The target is a bacterial phosphate transport regulator, possibly a single domain of it: MPKFNLMSYIMPPEDKMFFTLFQDSAEICKLSAKLYNEVLETKLTEEKKETALKYRKKGKLSYKLVLKQLNKSFITPIEREDIQYIAVQLNKINKKIVKACLNLEVYHLTEYTEEMKEQALTLVSATEQLGDIIKKFKKVSDVDDITKSNIAMKELETHGDEIHLKAMSELFSGKFDTLDVIKLRDMYKEIENALDACFNVSDTILSVVLKGA

The starting binder is a nanobody, numbered sequentially along its chain: QVQLQESGGGLVQAGGSLKLSCTASGLAFILYPLGWFRQIARKKREFVASISDDGSTTNYLDSVKGRFIISRDDAKNTLYLQMNSLKPEDTAVYYCAATLKAGTSTSPSYFQYWGQGTQVTVSS

Modelled complex:
Amino acid sequence: MPKFNLMSYIMPPEDKMFFTLFQDSAEICKLSAKLYNEVLETKLTEEKKETALKYRKKGKLSYKLVLKQLNKSFITPIEREDIQYIAVQLNKINKKIVKACLNLEVYHLTEYTEEMKEQALTLVSATEQLGDIIKKFKKVSDVDDITKSNIAMKELETHGDEIHLKAMSELFSGKFDTLDVIKLRDMYKEIENALDACFNVSDTILSVVLKGA
Amino acid sequence: QVQLQESGGGLVQAGGSLKLSCTASGLAFILYPLGWFRQIARKKREFVASISDDGSTTNYLDSVKGRFIISRDDAKNTLYLQMNSLKPEDTAVYYCAATLKAGTSTSPSYFQYWGQGTQVTVSS
Repeated sequence: MPKFNLMSYIMPPEDKMFFTLFQDSAEICKLSAKLYNEVLETKLTEEKKETALKYRKKGKLSYKLVLKQLNKSFITPIEREDIQYIAVQLNKINKKIVKACLNLEVYHLTEYTEEMKEQALTLVSATEQLGDIIKKFKKVSDVDDITKSNIAMKELETHGDEIHLKAMSELFSGKFDTLDVIKLRDMYKEIENALDACFNVSDTILSVVLKGA
Repeated sequence: QVQLQESGGGLVQAGGSLKLSCTASGLAFILYPLGWFRQIARKKREFVASISDDGSTTNYLDSVKGRFIISRDDAKNTLYLQMNSLKPEDTAVYYCAATLKAGTSTSPSYFQYWGQGTQVTVSS
């Protein structure tokens, strides 16, 4: 069967379902990231905990719907491997954000470092950029627009790396007891991994678009 | 592209009934809290009813409680509004709406996707 180039293809409604599910997943990631940021500025209430769990369930369902659509589709708008990779990464981003949010309670963290708050703001920006590049992917935007979005995502990922290095330097400075070092290191790593996955989705989208150019 | 399409509107006598439907393409309703809104010419869109993504929670405008029933069939990707005991003041264009946001807001700005609308006219 011939490969379909997103740039040259007018898709039937069922094929557009993949891009809609990607966009839905990115919106869920953004909602989860904004919730995490709000919790760091206030506290984790039972209401916010329930909201985080609902966003986790929605992300899992969106991923399941992608797999269901893959199973029933003979022809896909892009390589099946790329669809699956993007869906896996989007689900992973949301999982990591929600896990970080719930771990505030599990680790009994009631005070939050400036680096945690900086990570959360960067993550909100990255999930907004994720929605932007997926929207461009769905609309068959030109390579230059998608490249600009990918560069913006790389800059956010690089900023996240800088925050992470600063945070790790503070953690191992001798200012924290050993248990707090373990807890905070885990928190920082979870969000840094979510930022990496945001870039991985962006980079995959650019790669797919470049293959079609 | 996401499209929400309402149907089932029309002309009905006061005291009568209509059932509105809304179907979607390019959007899996099972992910979405859904709602019905209505608009009288040159007025703001008014909340009518909403249903949660799992169907467990429904909300209604006070003036339609007991007369209107919202329901969903996610296997058919369809939202319904059963309208009973219709009154002339129910005359409006009815819109289907969908959102991913968690919460209970009834503001039109809370909803991300909208249908084209279907006219309901209730005569005296």

The site is a helical surface where the target's Leu21, Ile28, Leu31, Tyr55, Leu61 and Leu65 lie among charged residues, including Asp24, Glu27, Glu47, Lys54, Lys57 and Lys58. The nanobody meets it with all three of its binding loops, CDR1, CDR2 and CDR3. Every structure here, and every gain or loss of binding, comes from computation rather than measurement. The starting design is our first lead, and each mutant is made from and compared with the current lead.

The binder's Tyr32, in CDR1, packs against the target's Asp24 and hydrogen-bonds to it. Can we order Y32G without worrying about losing predicted binding?

Result: No, binding likely drops. The mutant cannot be placed on the target with confidence. Glycine has neither a ring to pack nor a hydroxyl to offer a carboxylate, and it probably loosens the loop too. We keep Tyr32.

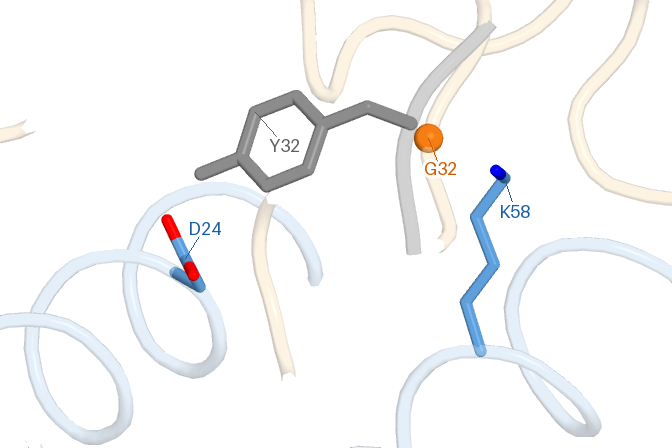
Y32G near the target's Asp24 and Lys58, with the designs superimposed; in the close-ups the old side chain is gray, the new one orange and the target's residues blue. Dashes in these pictures mark polar contacts in a single prediction; the discussion ignores those that don't recur across predictions.

Also in CDR1, Gly26 makes a backbone hydrogen bond to the target's Thr20. Suppose someone claims that G26K would impair recognition of the target. True?

Result: Not true; predicted recognition stays about the same. Lys26 sits near the like charge of the target's Lys16, and the bond to Thr20 is no longer seen, while the binder's Ala102 gains packing against the target's Lys54. These effects may cancel, or may each be small. Gly26 stays.

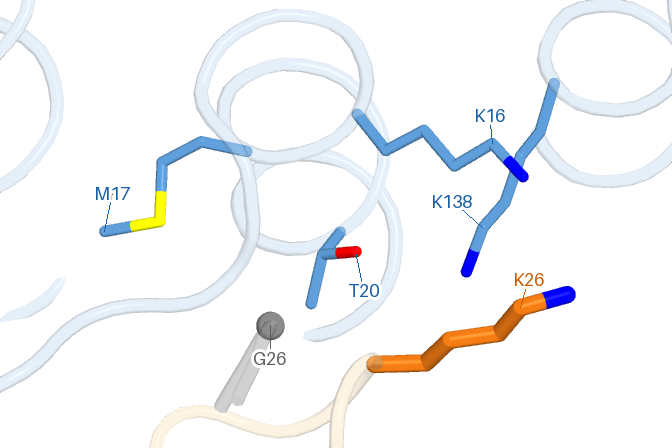
G26K with the target's Lys16, Met17, Thr20 and Lys138.

In CDR3, Leu100 rests against the target's Asp24, Glu27 and Ile28. Which direction does predicted binding move with L100W?

Result: Sharply downward, and no reliable pose emerges. Tryptophan is hydrophobic too, but its large, rigid ring probably cannot fit the space that leucine occupies. We keep Leu100.

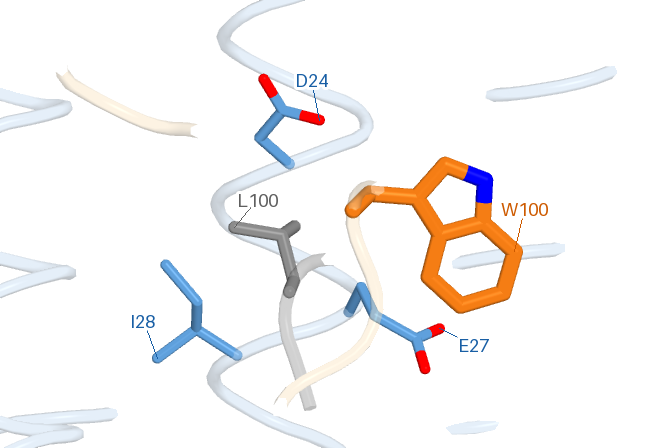
L100W with the target's Asp24, Glu27 and Ile28.

Ile30, in CDR1, packs against the target's Leu61. Would you expect I30V to help this binder engage the target?

Result: No, modelled engagement seems about the same. Val30 still reaches Leu61, and the binder's Lys101 picks up contact with the target's Leu31. A branched hydrophobic side chain one carbon smaller apparently serves here, but offers no reason to replace Ile30.

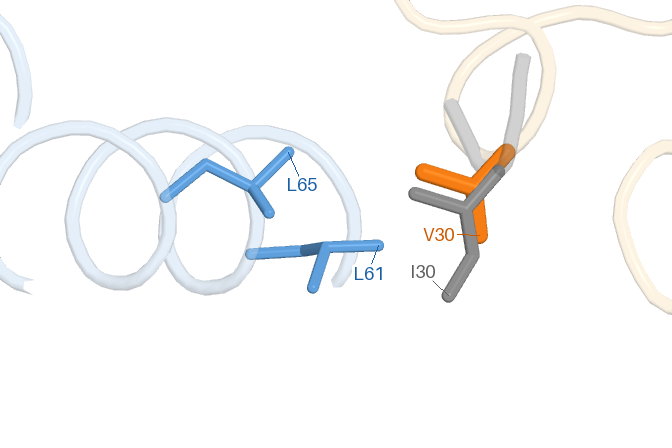
I30V with the target's Leu61 and Leu65.

Tyr110, in CDR3, has no persistent contact with the target. What's the verdict on Y110F?

Result: Favourable: predicted binding improves. Phe110 makes no lasting contact either, though the binder's Ala102 now packs against the target's Lys54. Removing the hydroxyl may change how CDR3 settles, but the contacts do not establish a cause. This mutant becomes the current lead.

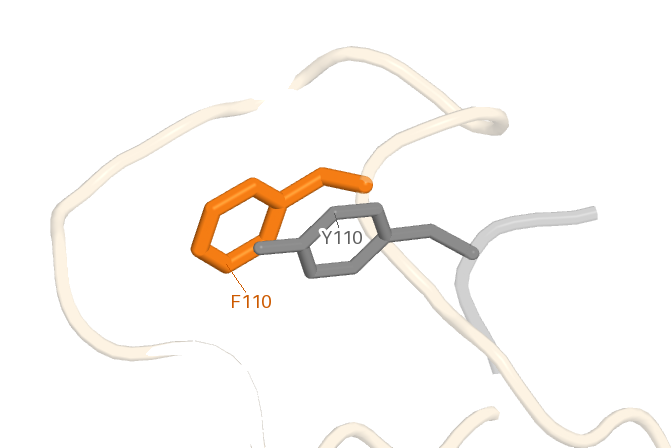
Y110F, with no target residue near enough to draw.

In the current lead, Lys101 of CDR3 lies against the target's Leu31. Can we order K101Y without fear of losing predicted binding?

Result: No, binding is expected to fall. Tyr101 only grazes the target's Leu31 and Tyr55. The binder's Ile30 gains packing on Leu61 and its Tyr113 a hydrogen bond to Asp24, but its Ala102 leaves Thr51 and its Gln112 loses a hydrogen bond to Glu27. In this setting, the trade appears to be a poor one. Lys101 stays.

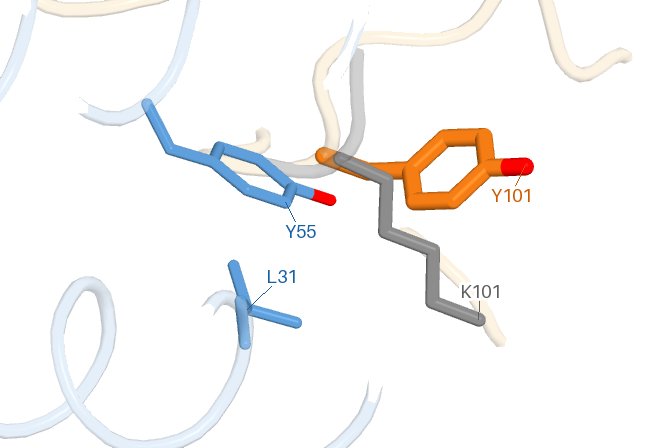
K101Y with the target's Leu31 and Tyr55.

Thr104, further along CDR3, holds no steady contact with the target. Is it true that T104S would impair recognition?

Result: Not true; computed recognition stays roughly level. Ser104 also makes no lasting contact, so the missing methyl group probably has little to do in this pose. The current lead keeps threonine.

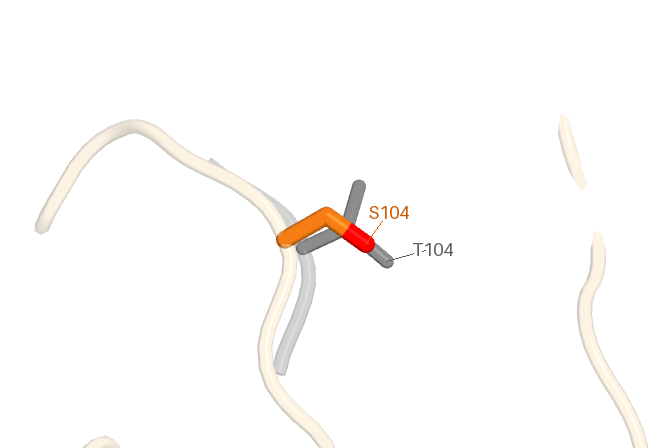
T104S, with no target residue within drawing range.

Return to the binder's Lys101 and its packing against the target's Leu31. Which way does predicted binding move with K101I?

Result: Downward, by a long way. Ile101 finds no stable contact, and the pose shifts. The binder's Ala102 loses the target's Thr51 and Lys54, although its Ile30 gains Leu61. Isoleucine might seem a natural partner for leucine, but it is shorter than lysine and branches next to the backbone, which may cost reach and disturb the loop. We discard it.

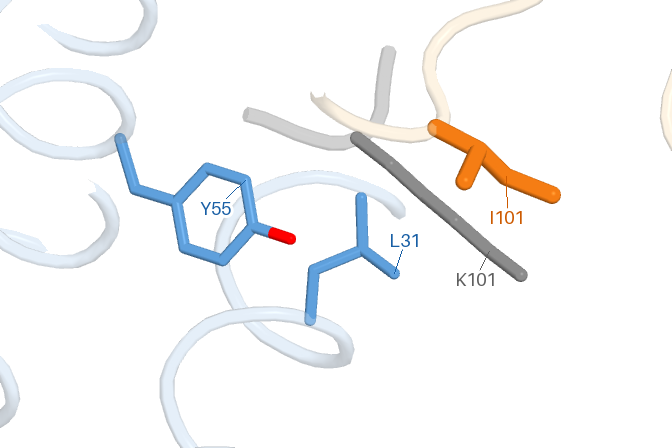
K101I with the target's Leu31 and Tyr55.

The binder's Leu100 packs against the target's Glu27 and Ile28 in the current lead. Would you expect L100K to help it engage?

Result: No, it is predicted to hinder engagement severely. The nanobody adopts a different pose, in which Lys100 has no lasting contact. A nearby glutamate does not guarantee a salt bridge, and this spot seems to need leucine's compact, nonpolar shape. Leu100 stays.

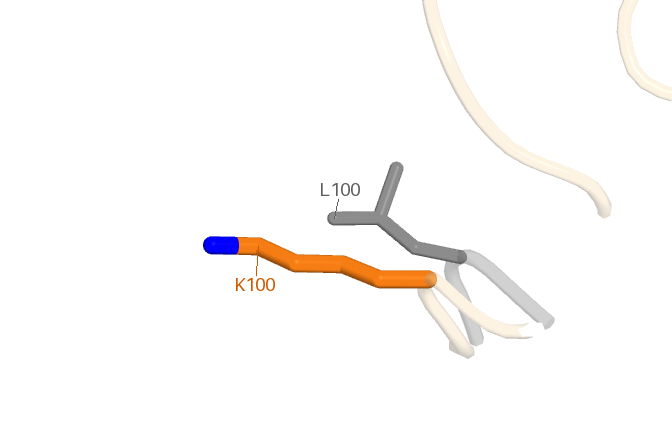
L100K with the designs superimposed and no target residue close enough to draw.

Gly103, in CDR3, just brushes the target's Lys54. What's the verdict on G103L?

Result: Neutral, with predicted binding about unchanged. Leu103 makes no steady contact. The binder's Ala102 loses Thr51 and Lys54, while its Ile30 gains packing on Leu61 and its Leu100 a backbone hydrogen bond to Lys58. The loop seems to accommodate the side chain by exchanging contacts. We keep Gly103.

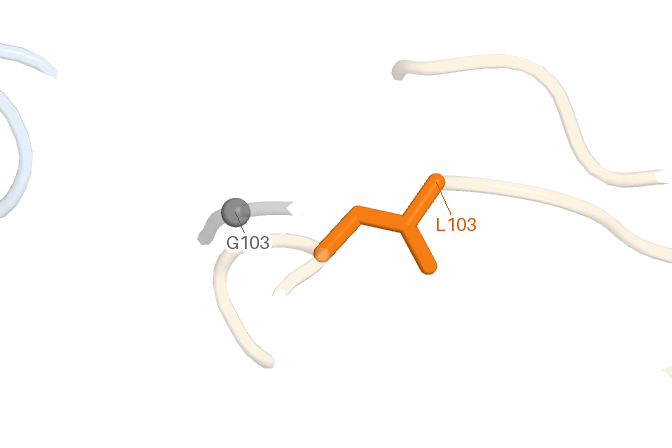
G103L, with no target residue near enough to show.

The binder's own Leu31, in CDR1, packs against the target's Asp24, Leu61, Ser62 and Leu65, and its backbone hydrogen-bonds to Lys58. Can we safely order L31I without losing predicted binding?

Result: No, binding likely drops a great deal. Ile31 retains Asp24, Leu61 and the backbone bond, but loses Ser62 and Leu65. The two side chains have the same atoms, yet moving the branch toward the backbone probably leaves the far end of this pocket unfilled. Leucine stays.

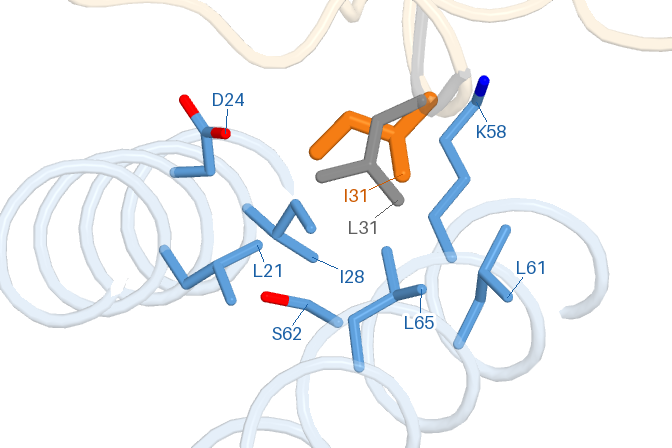
L31I with the target's Leu21, Asp24, Ile28, Lys58, Leu61, Ser62 and Leu65.

Tyr113, at the end of CDR3, has only a glancing contact with the target's Glu27. True or false: Y113L would impair recognition?

Result: True, predicted recognition is badly impaired, and the mutant has no dependable pose. So faint a contact hardly explains this. The aromatic ring may instead support the binding loops from within the nanobody. We keep Tyr113.

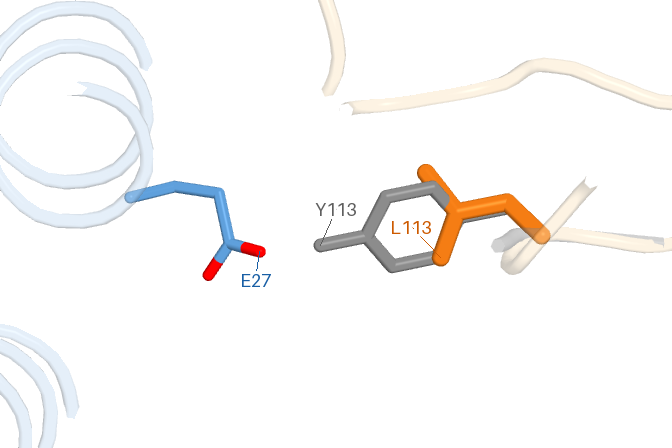
Y113L near the target's Glu27, with the designs superimposed.

Pro33, in CDR1, lightly touches the target's Lys58. In which direction does P33K move predicted binding?

Result: Upward. Lys33 has no persistent contact with the target, so the interface offers no direct explanation. Replacing proline frees the backbone and restores an amide hydrogen, which might let the neighbouring residues sit better. The current lead now carries P33K and Y110F.

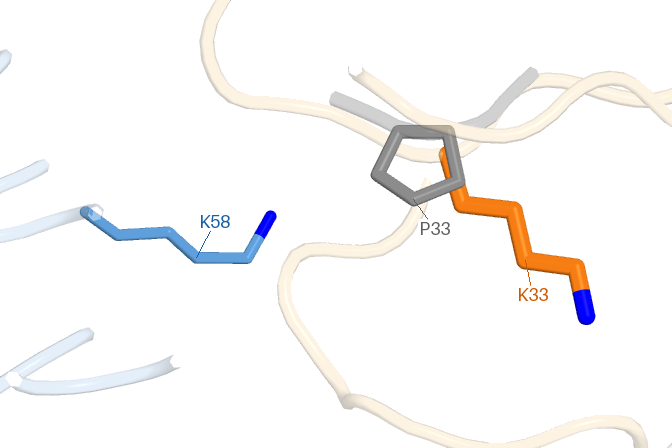
P33K with the target's Lys58.

In this lead, the binder's Leu100 still lies against the target's Glu27 and Ile28. Would you expect L100Q to help engagement?

Result: No, it should hinder engagement greatly, and the modelled pose is uncertain. Glutamine is close to leucine in size but polar at its tip. Together with tryptophan and lysine, it suggests that this position needs both the shape and the nonpolar character of leucine, which we retain.

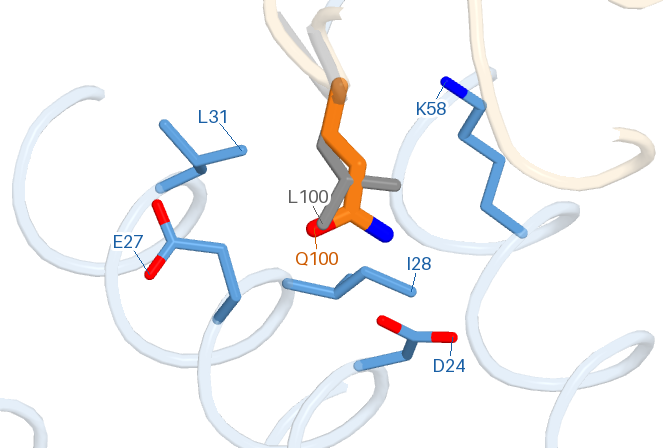
L100Q with the target's Asp24, Glu27, Ile28, Leu31 and Lys58.

The binder's Lys101 continues to pack against the target's Leu31. What's the verdict on K101Y, this time with Lys33 in place?

Result: Favourable: binding is predicted to improve. Tyr101 again only skims the target's Leu31 and Tyr55, but the changes around it differ. The binder's Asp54, in CDR2, forms a salt bridge with Lys57, its Thr104 hydrogen-bonds to Glu47, and its Ile30 reaches Leu65. Lost are the packing of Leu100 on the target's Ile28, that of Ala102 on Thr51, and the hydrogen bond from Gln112 to Glu27.

Only P33K separates this mutant from the earlier tyrosine mutant, so the substitution's effect appears to depend on position 33. Tyrosine probably acts by repositioning the loops, with a benefit in this background that it lacks alongside proline. K101Y joins the current lead.

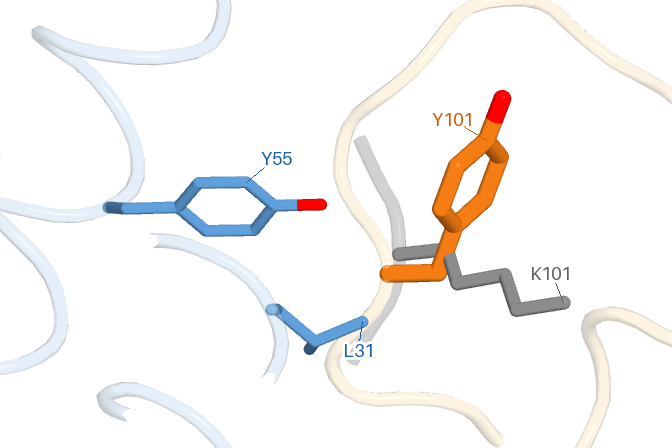
K101Y in the Lys33 background, with the target's Leu31 and Tyr55.

The binder's Gly103 now grazes the target's Thr51 and Tyr55. Can we order G103S without worrying about predicted binding?

Result: No, binding is expected to drop steeply. Ser103 makes no lasting contact, and the binder's Thr104 loses its packing on Glu47, although Ala102 regains Thr51 and Gln112 its hydrogen bond to Glu27. Since leucine was tolerated here in an earlier lead, size alone is an unlikely explanation. The present loop arrangement may depend on glycine's backbone freedom. Gly103 stays.

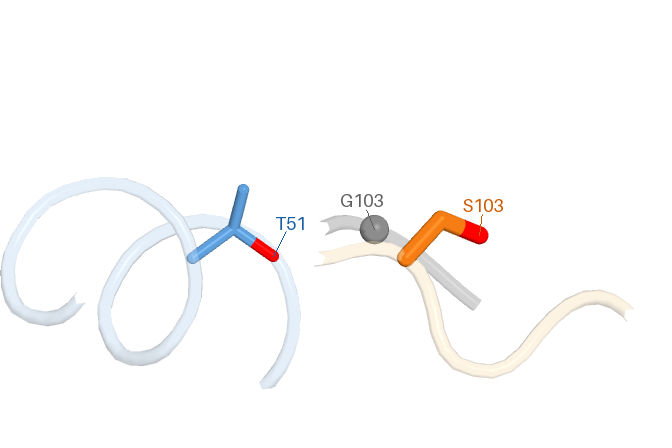
G103S with the target's Thr51.

The best design overall carries P33K, K101Y and Y110F. Its interface is modelled with confidence, and it is predicted to bind far better than the start.

Its sequence is: QVQLQESGGGLVQAGGSLKLSCTASGLAFILYKLGWFRQIARKKREFVASISDDGSTTNYLDSVKGRFIISRDDAKNTLYLQMNSLKPEDTAVYYCAATLYAGTSTSPSFFQYWGQGTQVTVSS

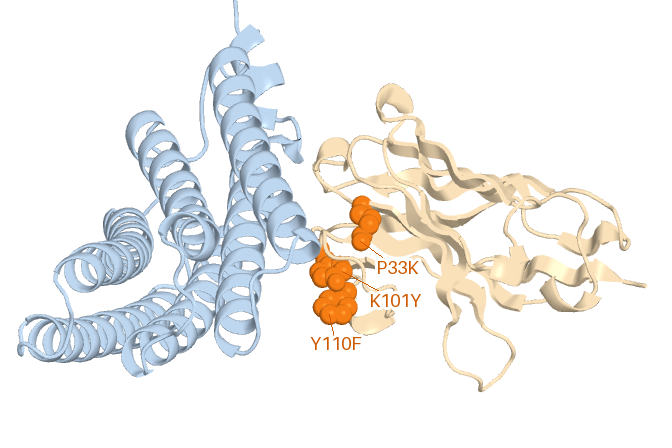
The whole final complex, with the target pale blue, the binder pale orange and the side chains that differ from the start as orange spheres.

So what does this target want from a binder? The predictions favour leucine at binder position 31, reaching the target's Leu61, Ser62 and Leu65, and tyrosine at 32, bonding to Asp24. They favour leucine at 100, against Asp24 and Glu27, and a branched hydrophobic residue at 30, against Leu61. Around this core, the binder's Asp53 and Asp54 pair with the target's Lys58 and Lys57, its Ala102 fits against Lys54 and Tyr55, its Thr104 bonds to Glu47, and its Gln112 rests on Glu27.

The predictions also favour several binder residues that touch the target little or not at all: Lys33, Phe110, Tyr113 and, once Lys33 is present, Tyr101 with Gly103 retained. They argue against isoleucine at 31 or 101, glycine at 32, bulky, charged or polar replacements at 100, leucine at 113, and serine at 103 in the final loop. Above all, they suggest judging each substitution in the design that will carry it, because a change elsewhere can reverse the answer.